# Designing a Minibinder Against the Trm112p-like Protein of *Eutetramitia*

## The chemical problem

The target is a Trm112p-like protein from *Eutetramitia*. The site is mostly greasy: Leu4, Val5, Met8, Phe37, Val41, Met114, Leu116 and Leu124 offer nonpolar surface. Charge interrupts it, with Arg2, Arg44 and Lys125 positive and Glu15 negative. A binder must cover the grease without stranding those charges.

None of what follows has been tested at the bench; the structures and the outcomes alike are model predictions.

Target sequence: MRLLVHNMMCCLKCESFPLKIEATEVENEEQDENKEFILNVLQRIDYDALKSAASNLSIEGLPESLPENVGENEAAMKSLHKLLLELQVRNGELVCTNPSCGRRYPIKDRIPNMVLRDDEVSELKK

Starting binder, 85 residues: SNELRSKIFSALYFLIPIVIPEVADSIKPEHFFYIASSYMKRKYGISKEEFLELFKELLENKDFDEEREKIAEEVIELAEKILSQ

Predicted complex (target, then binder):
């Protein structure tokens, strides 16, 4: 799972956001530099949720806040490149943090399972 | 409004790259509708039905390569099955 995908996900049952990451296997895959992509992503993501995901994974190096000129900060851009383009959660779970819900979504072979069973679809309609 | 609609189209255009090879290893076509529609509801307050109509409109009004068009058509087919249940 890419952290960009995590940033878009909420609980399908109760809409709580963000989901907690309980990773069992994390990988880094080398990727070519793509500054334009990173800057576009930063305009659309929830940065606090990205920091929360990094905390769940015990990853340091993110700035506390994003300055407008973050693209000129090589250290910040290197950390964002690693987190957005190279980091993969290979296996684990996504966990809803709503105490009355607690629903879990498996991450298997880099893919978070967001498929609903027929009985789960009726819960969304409520 | 035209301003809200423009923001939604800009966001949808950005999300299509997520379904393609550069980041598609984290999303299957059958999952994309749930993820993207939930994001659009949270960000812009639009329904799953409204999202699907806007997604179709984006595909009609923008040139994409064949691979992206095939993935998008699969997403539409799966979304229509989900919404008809």
């Amino acid at each position: 799972m890419r952290l960009l995908v995590h940033n878009m996900m909420c609980c399908l049952k109760c809409e709580s956001f963000p989901l907690k990451i309980e990773a069992t296997e994390v990988e880094n895959e080398e990727q070519d530099e793509n500054k334009e992509f990173i800057l576009n992503v930063l305009q659309r993501i929830d940065y606090d949720a990205l920091k929360s995901a990094a905390s769940n994974l015990s990853i340091e190096g993110l700035p506390e806040s994003l300055p407008e000129n973050v693209g000129e900060n090589e250290a910040a851009m290197k950390s964002l490149h690693k987190l957005l383009l190279e980091l993969q959660v290979r296996n684990g779970e996504l966990v809803c943090t709503n105490p009355s819900c607690g629903r879990r979504y498996p991450i298997k072979d880099r893919i978070p399972n967001m498929v609903l069973r027929d009985d789960e679809v009726s819960e969304l309609k409520k | 409004s035209n301003e809200l609609r423009s923001k939604i189209f800009s966001a949808l255009y950005f999300l299509i790259p997520i379904v393609i090879p550069e980041v598609a290893d984290s999303i299957k076509p059958e999952h994309f509708f749930y993820i993207a529609s939930s994001y659009m509801k949270r960000k812009y307050g639009i329904s799953k039905e409204e999202f699907l109509e806007l997604f179709k409109e984006l595909l009609e009004n923008k040139d994409f390569d064949e691979e992206r068009e095939k993935i998008a058509e699969e997403v539409i087919e799966l979304a229509e099955k989900i919404l008809s249940q």

In the starting model, binder helices 1 and 2 supplied most of the contacts. Phe14, Leu15, Ile18, Ile35 and Tyr39 covered nonpolar surface, while Asp25 paired with target Arg2 and Lys41 with target Glu15. Each round below tested substitutions on the working design, meaning the best version so far.

## Round 1: S38D/Y39E

When introduced into this binder, S38D/Y39E was predicted to impair binding to the target severely. Both positions lie on helix 2. Tyr39 had packed on target Met8 and hydrogen-bonded to the backbone of Arg44, while Ser38 only grazed Cys10 and Leu12. With both acids present, the model no longer placed the binder reliably. Putting charge in place of an aromatic ring beside Met8 is a likely cause, though the pair was not separated. The working design stayed as it was.

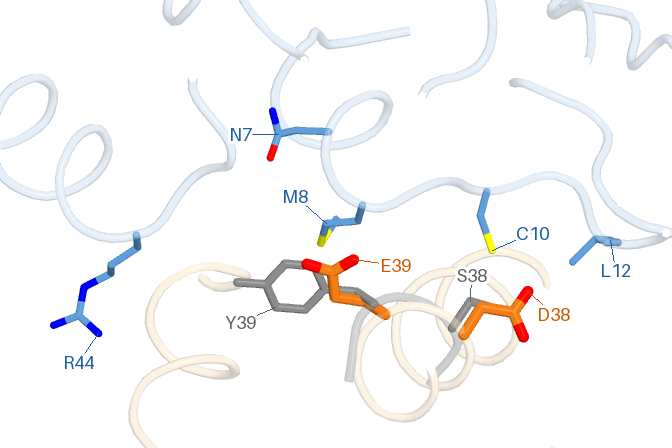
S38D/Y39E near target Met8, Leu12 and Arg44, with the old side chains gray, the new ones orange and the target's residues blue. In every panel, a dashed line is a polar contact in that particular model; only those that persist from model to model count as bonds in the text.

## Round 2: S10A/I27V

If S10A/I27V were tested, it should come out about level with the working design. Ala10, on helix 1, lost Ser10's hydrogen bond to target Arg44. Val27, in the loop after that helix, still packed on Val5, as Ile27 had. Valine is only slightly smaller and equally nonpolar, which probably explains its tolerance. The pair was not carried forward.

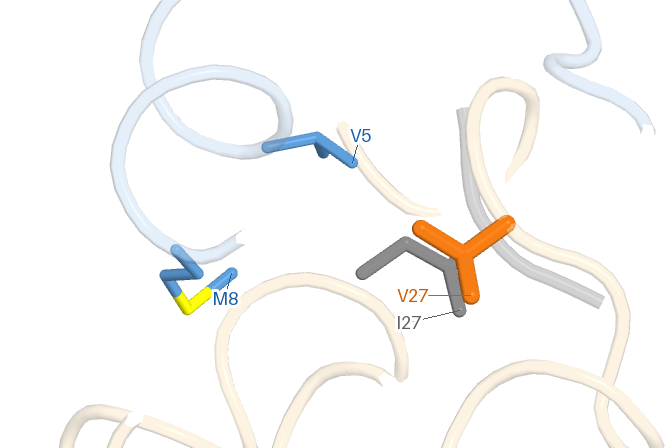
I27V beside target Val5 and Met8.

## Round 3: P17Y/I18S

Swapped into the working design, the P17Y/I18S change was predicted to boost binding to the target. It was carried forward. Neither Pro17 nor Tyr17, on helix 1, made a lasting contact. Next door, Ile18 had packed on Met8, whereas Ser18 packed on Phe37. Nearby, Val19 picked up Leu4 and Met8, and Glu22 reached Phe37. These new nonpolar contacts may account for the gain, but the two substitutions cannot be credited separately.

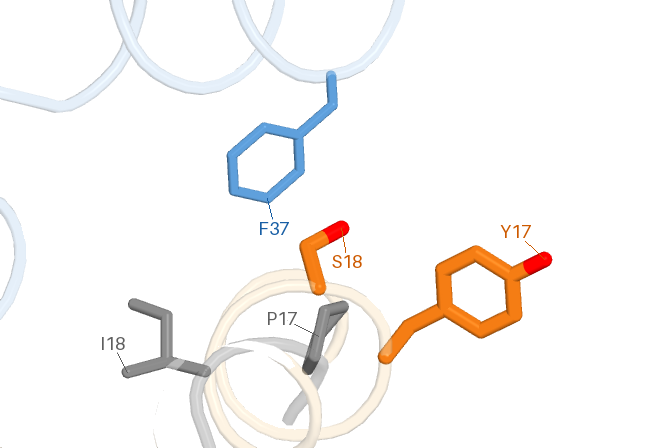
P17Y/I18S near target Phe37, with the old binder laid onto the new pose.

## Round 4: F14E/D25N

When introduced into this binder, F14E/D25N was predicted to impair binding to the target by a wide margin. Phe14, on helix 1, had packed on Asn40, Val41 and Arg44. Glu14 formed a salt bridge with Arg44 but lost the other two. In the loop, Asn25 lost Asp25's salt bridge with Arg2. The new ion pair apparently could not repay the lost ring and the lost charge pairing together. The working design was kept.

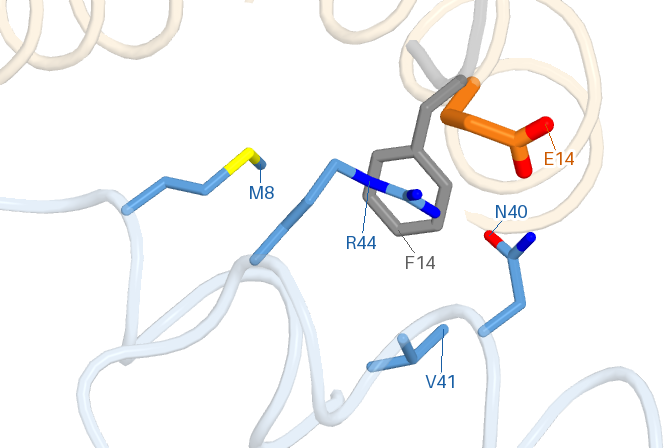
F14E among target Met8, Asn40, Val41 and Arg44.

## Round 5: F14A/Q85H

If F14A/Q85H were tested, it should come out far behind the working design. Ala14 merely grazed Arg44, giving up Phe14's packing on Asn40 and Val41. Near the binder's C-terminus, His85 gained a backbone hydrogen bond to Lys125. Alanine is probably too small to fill the space the ring had occupied, although Q85H was never tried alone. The pair was dropped.

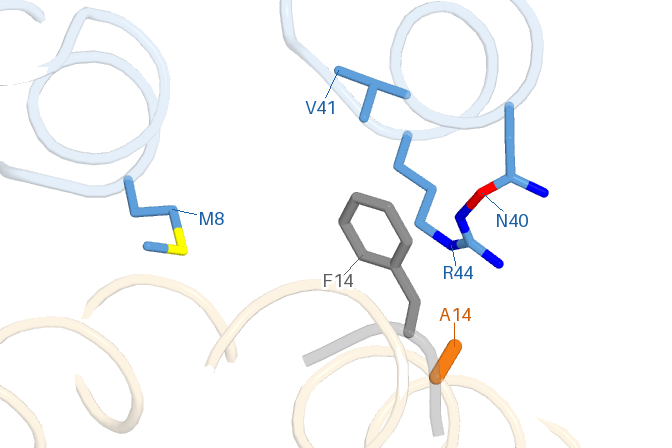
F14A among target Met8, Asn40, Val41 and Arg44.

## Round 6: A11D/I27E

Swapped into the working design, the A11D/I27E change was predicted to boost binding to the target, and it became part of the working design. Ala11, on helix 1, had scarcely met Arg44; Asp11 formed a salt bridge with it. Glu27 lost Ile27's packing on Val5. Meanwhile, Phe14 extended its packing to Leu4 and Met8. The opposite charges at Asp11 and Arg44 offer a plausible reason, but the pair was not split.

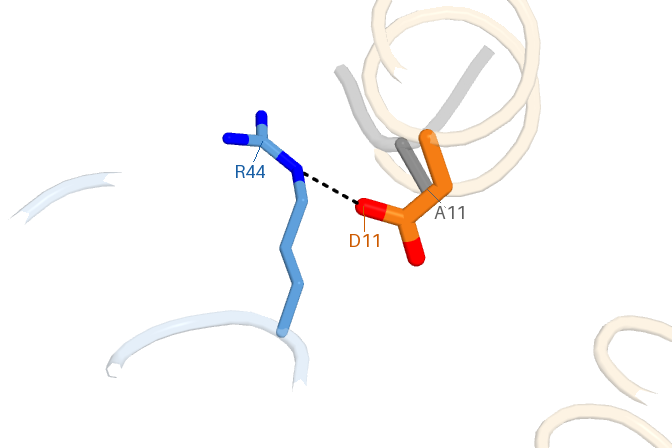
A11D facing target Arg44.

## Round 7: V19I/Y34F

When introduced into this binder, V19I/Y34F was predicted to have essentially no effect on binding to the target. On helix 1, Ile19 kept Val19's contact with Met8 and added Leu4 and Val5. On helix 2, Phe34 kept Leu12, Leu116 and Leu124 but lost Met114. Tyr34 had shown no hydrogen bond to the target, so its hydroxyl was probably expendable. The working design did not change.

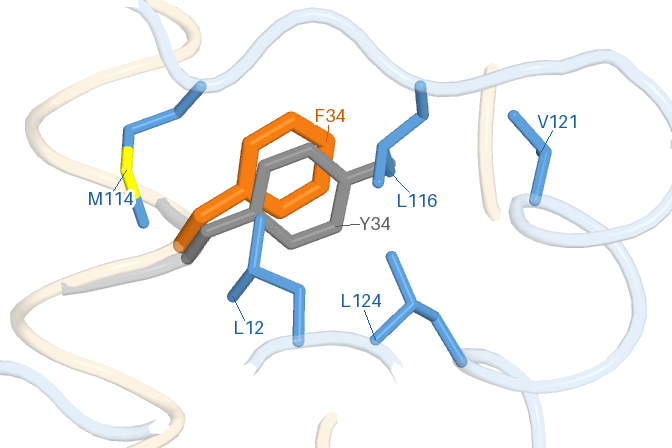
Y34F among target Leu12, Met114, Leu116 and Leu124.

## Round 8: I35V/K43P

If I35V/K43P were tested, it should come out far behind the working design. Both sit on helix 2. Val35 kept Ile35's packing on Met9 and added Met8, so its own contacts do not explain the drop. Lys43 had only brushed Arg44, and Pro43 made no contact. Proline is a plausible suspect, since it lacks the backbone hydrogen that helices use. The pair was set aside.

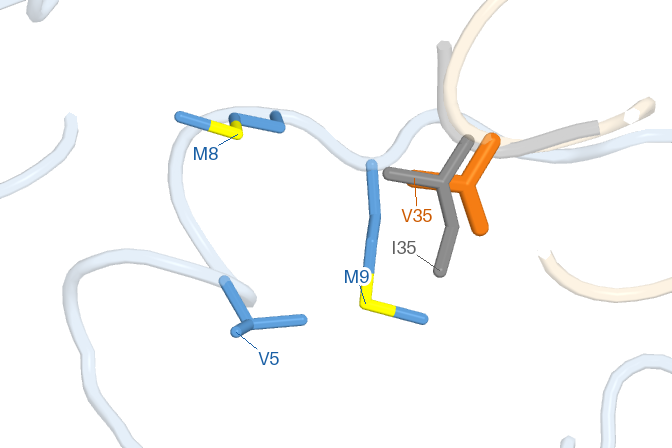
I35V beside target Val5, Met8 and Met9.

## Round 9: L15N/S38T

Swapped into the working design, the L15N/S38T change was predicted to impair binding to the target badly. Asn15, on helix 1, still packed on Met8, as Leu15 had, and Thr38, on helix 2, packed more firmly on Leu12. Elsewhere, Tyr39 and Arg42 lost their hydrogen bonds to the backbones of Arg44 and Asn7. Placing a polar amide against Met8 may have contributed. The working design stood.

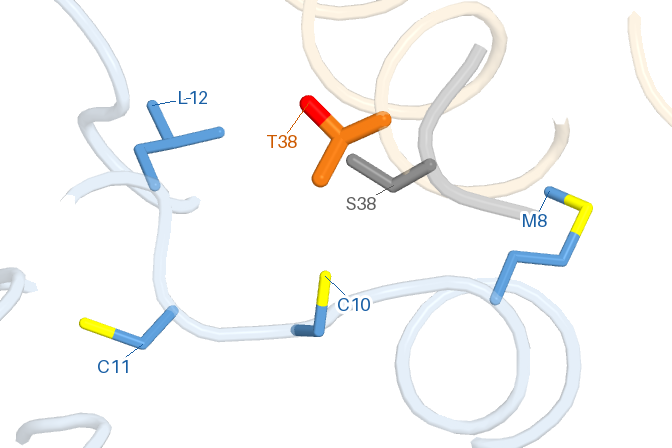
S38T near target Met8, Cys10 and Leu12.

## Round 10: F14H/V19Y

When introduced into this binder, F14H/V19Y was predicted to impair binding to the target strongly. His14 kept only Arg44 from Phe14's set of Leu4, Met8, Asn40, Val41 and Arg44. Tyr19 packed on Leu4 and Met8, one residue more than Val19. Histidine is aromatic but smaller and more polar than phenylalanine, a likely handicap on this greasy patch. Neither substitution was retained.

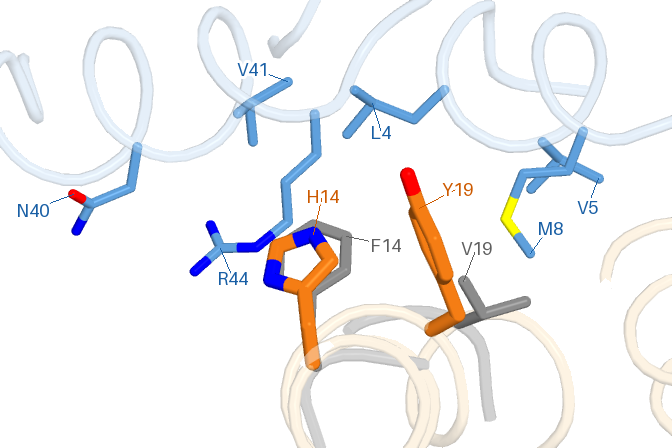
F14H/V19Y among target Leu4, Met8, Val41 and Arg44.

## Round 11: E22R/R42K

If E22R/R42K were tested, it should come out behind the working design. Glu22, on helix 1, had formed a salt bridge with Arg2 and packed on Val5. Arg22 packed on Phe37 instead, with a backbone hydrogen bond to Arg2. On helix 2, Lys42 lost Arg42's hydrogen bond to the Asn7 backbone but still packed on Phe17. Setting positive charge near Arg2 probably hurt, though R42K may share the blame. The working design was unchanged.

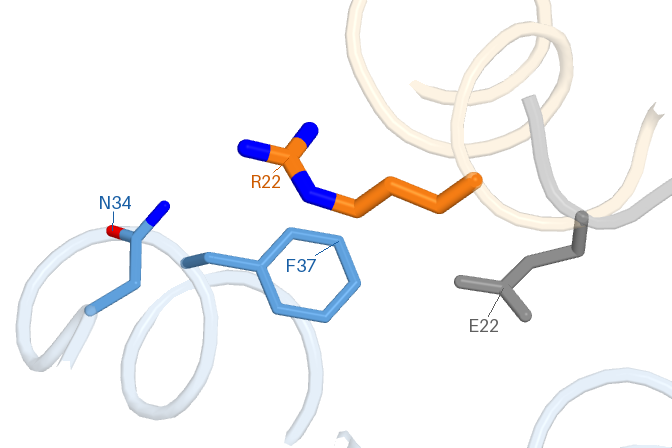
E22R near target Asn34 and Phe37, with the old binder laid onto the new pose.

## Round 12: H31T/S38G

Swapped into the working design, the H31T/S38G change was predicted to boost binding to the target, and it was carried forward. Both positions are on helix 2. Thr31 kept His31's packing on Met114 but lost Val115 and the hydrogen bonds to the backbones of Pro112 and Met114. Gly38 touched only Cys10, and lightly. Tyr17 now packed on Phe37, while Val19 lost Met8. On balance, the contacts do not explain the gain.

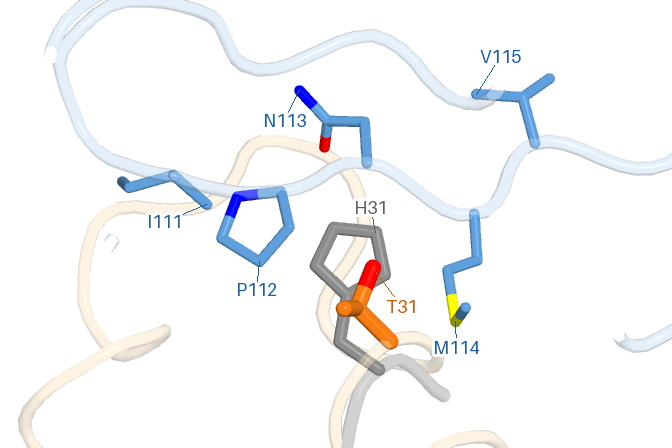
H31T near target Pro112, Met114 and Val115.

## Round 13: K7E/Y39F

When introduced into this binder, K7E/Y39F was predicted to have almost no effect on binding to the target. Position 7, on helix 1, made no contact before or after. Phe39 kept Tyr39's packing on Met8 but lost its hydrogen bond to the Arg44 backbone. The nonpolar ring therefore seems to matter more than the hydroxyl, unless K7E masked a small loss. The working design remained in place.

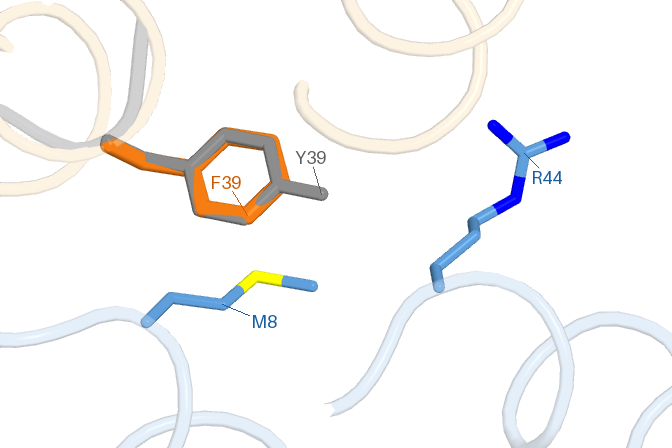
Y39F beside target Met8 and Arg44.

## Round 14: F14L/A79G

If F14L/A79G were tested, it should come out behind the working design. Leu14 kept Met8 and gained Phe37, but lost Leu4, Asn40, Val41 and Arg44. Position 79, on helix 4, touched nothing in either version, so suspicion falls mainly on F14L. Leucine is nonpolar but smaller than phenylalanine and lacks its flat ring. The pair was rejected.

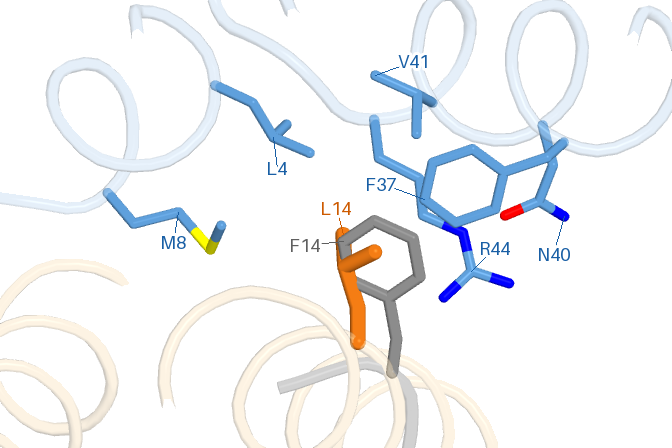
F14L among target Leu4, Met8, Phe37, Val41 and Arg44.

## Round 15: Y34F/I35W

Swapped into the working design, the Y34F/I35W change was predicted to impair binding to the target heavily. Phe34 kept Leu116 and Leu124 but lost Leu12 and Met114. Trp35 kept all of Ile35's contacts, Met8, Met9 and Met114, and added Val5. Y34F had been tolerated alongside V19I, so the bulk of Trp35 is the likelier problem, perhaps by displacing Phe14, which lost Met8 and Asn40. The working design was retained.

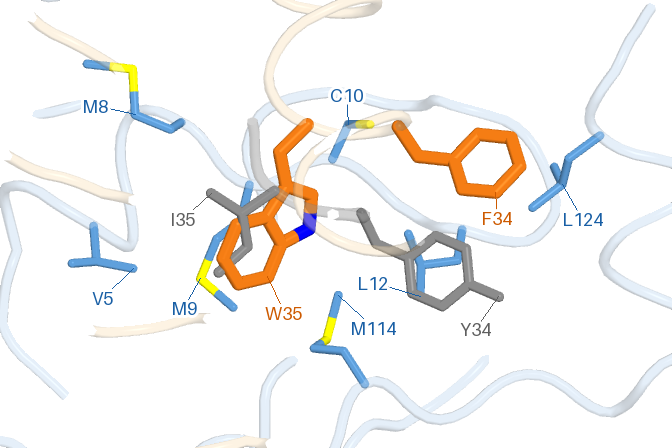
Y34F/I35W among target Val5, Met8, Met9, Met114 and Leu124.

## Round 16: F14L/S18Y

When introduced into this binder, F14L/S18Y was predicted to impair binding to the target greatly. Leu14 held only Met8 and Arg44. Tyr18 packed on Leu4 and Phe37, which Ser18 had barely reached, yet Tyr17 lost Phe37 and Tyr39 lost its hydrogen bond to the Arg44 backbone. The larger Tyr18 may have crowded its neighbors, but F14L clouds that reading. The working design carried on unaltered.

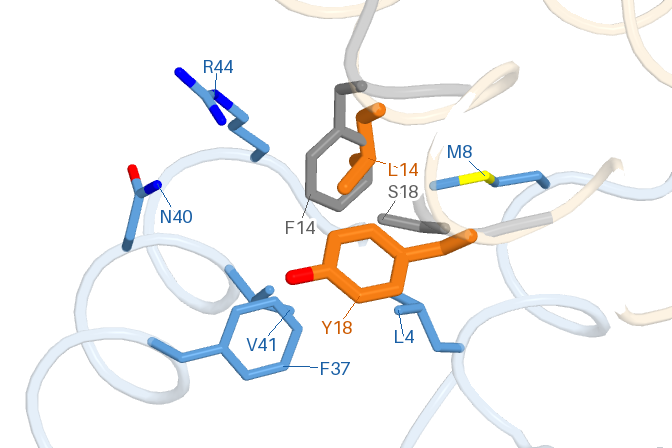
F14L/S18Y among target Leu4, Met8, Phe37 and Arg44.

## Round 17: F14W/E22L

If F14W/E22L were tested, it should come out behind the working design. Trp14 kept Leu4, Met8, Val41 and Arg44, losing only Asn40. Leu22 packed on Phe37 but gave up Glu22's salt bridge with Arg2 and its packing on Val5. The lost charge pairing is a reasonable explanation, though the larger Trp14 may also have cost something. Neither substitution was adopted.

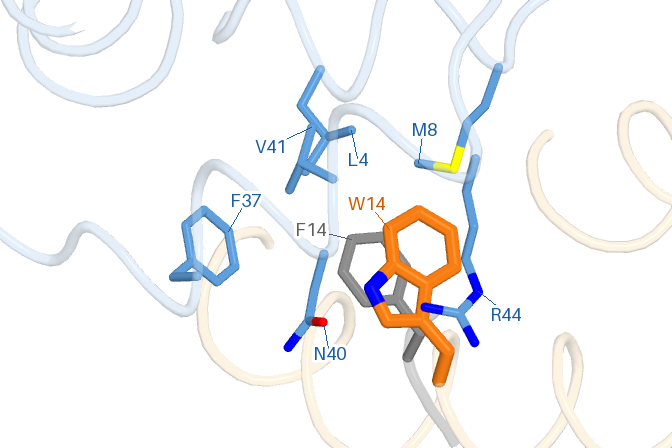
F14W among target Leu4, Met8, Asn40, Val41 and Arg44.

## The final design

The best design was the one reached in round 12, combining P17Y, I18S, A11D, I27E, H31T and S38G. It was predicted to bind far better than the starting binder.

Final binder: SNELRSKIFSDLYFLIYSVIPEVADSEKPETFFYIASGYMKRKYGISKEEFLELFKELLENKDFDEEREKIAEEVIELAEKILSQ

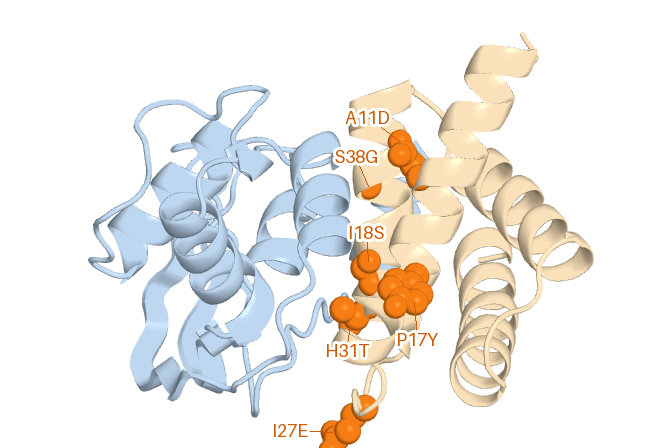
The whole final complex, with the target pale blue, the binder pale orange and the side chains that differ from the start as orange spheres.

## What this target wants from a binder

The predictions favor a large nonpolar ring at binder position 14, spanning Leu4, Met8, Asn40, Val41 and Arg44. Glutamate, alanine, histidine, leucine and tryptophan all fell behind phenylalanine there, though always with a partner substitution. Position 39 also favors a ring on Met8; phenylalanine served about as well as tyrosine. Nonpolar residues suit positions 15, 34 and 35, and isoleucine is the safest choice at 35, where valine and tryptophan both appeared in failing pairs.

Around this core, the predictions favor acids facing the target's arginines: Asp11 toward Arg44 and Glu22 toward Arg2. Lys41 pairs with Glu15 in the final model but was never varied. Small residues at 18, 31 and 38 belong to the best design, though their separate contributions are unknown.

What to avoid is charge in place of the rings at 14 and 39, and positive or nonpolar replacements for Glu22. Added contacts are no guarantee either: Trp35 and Tyr18 both gained some, in pairs predicted to bind far worse.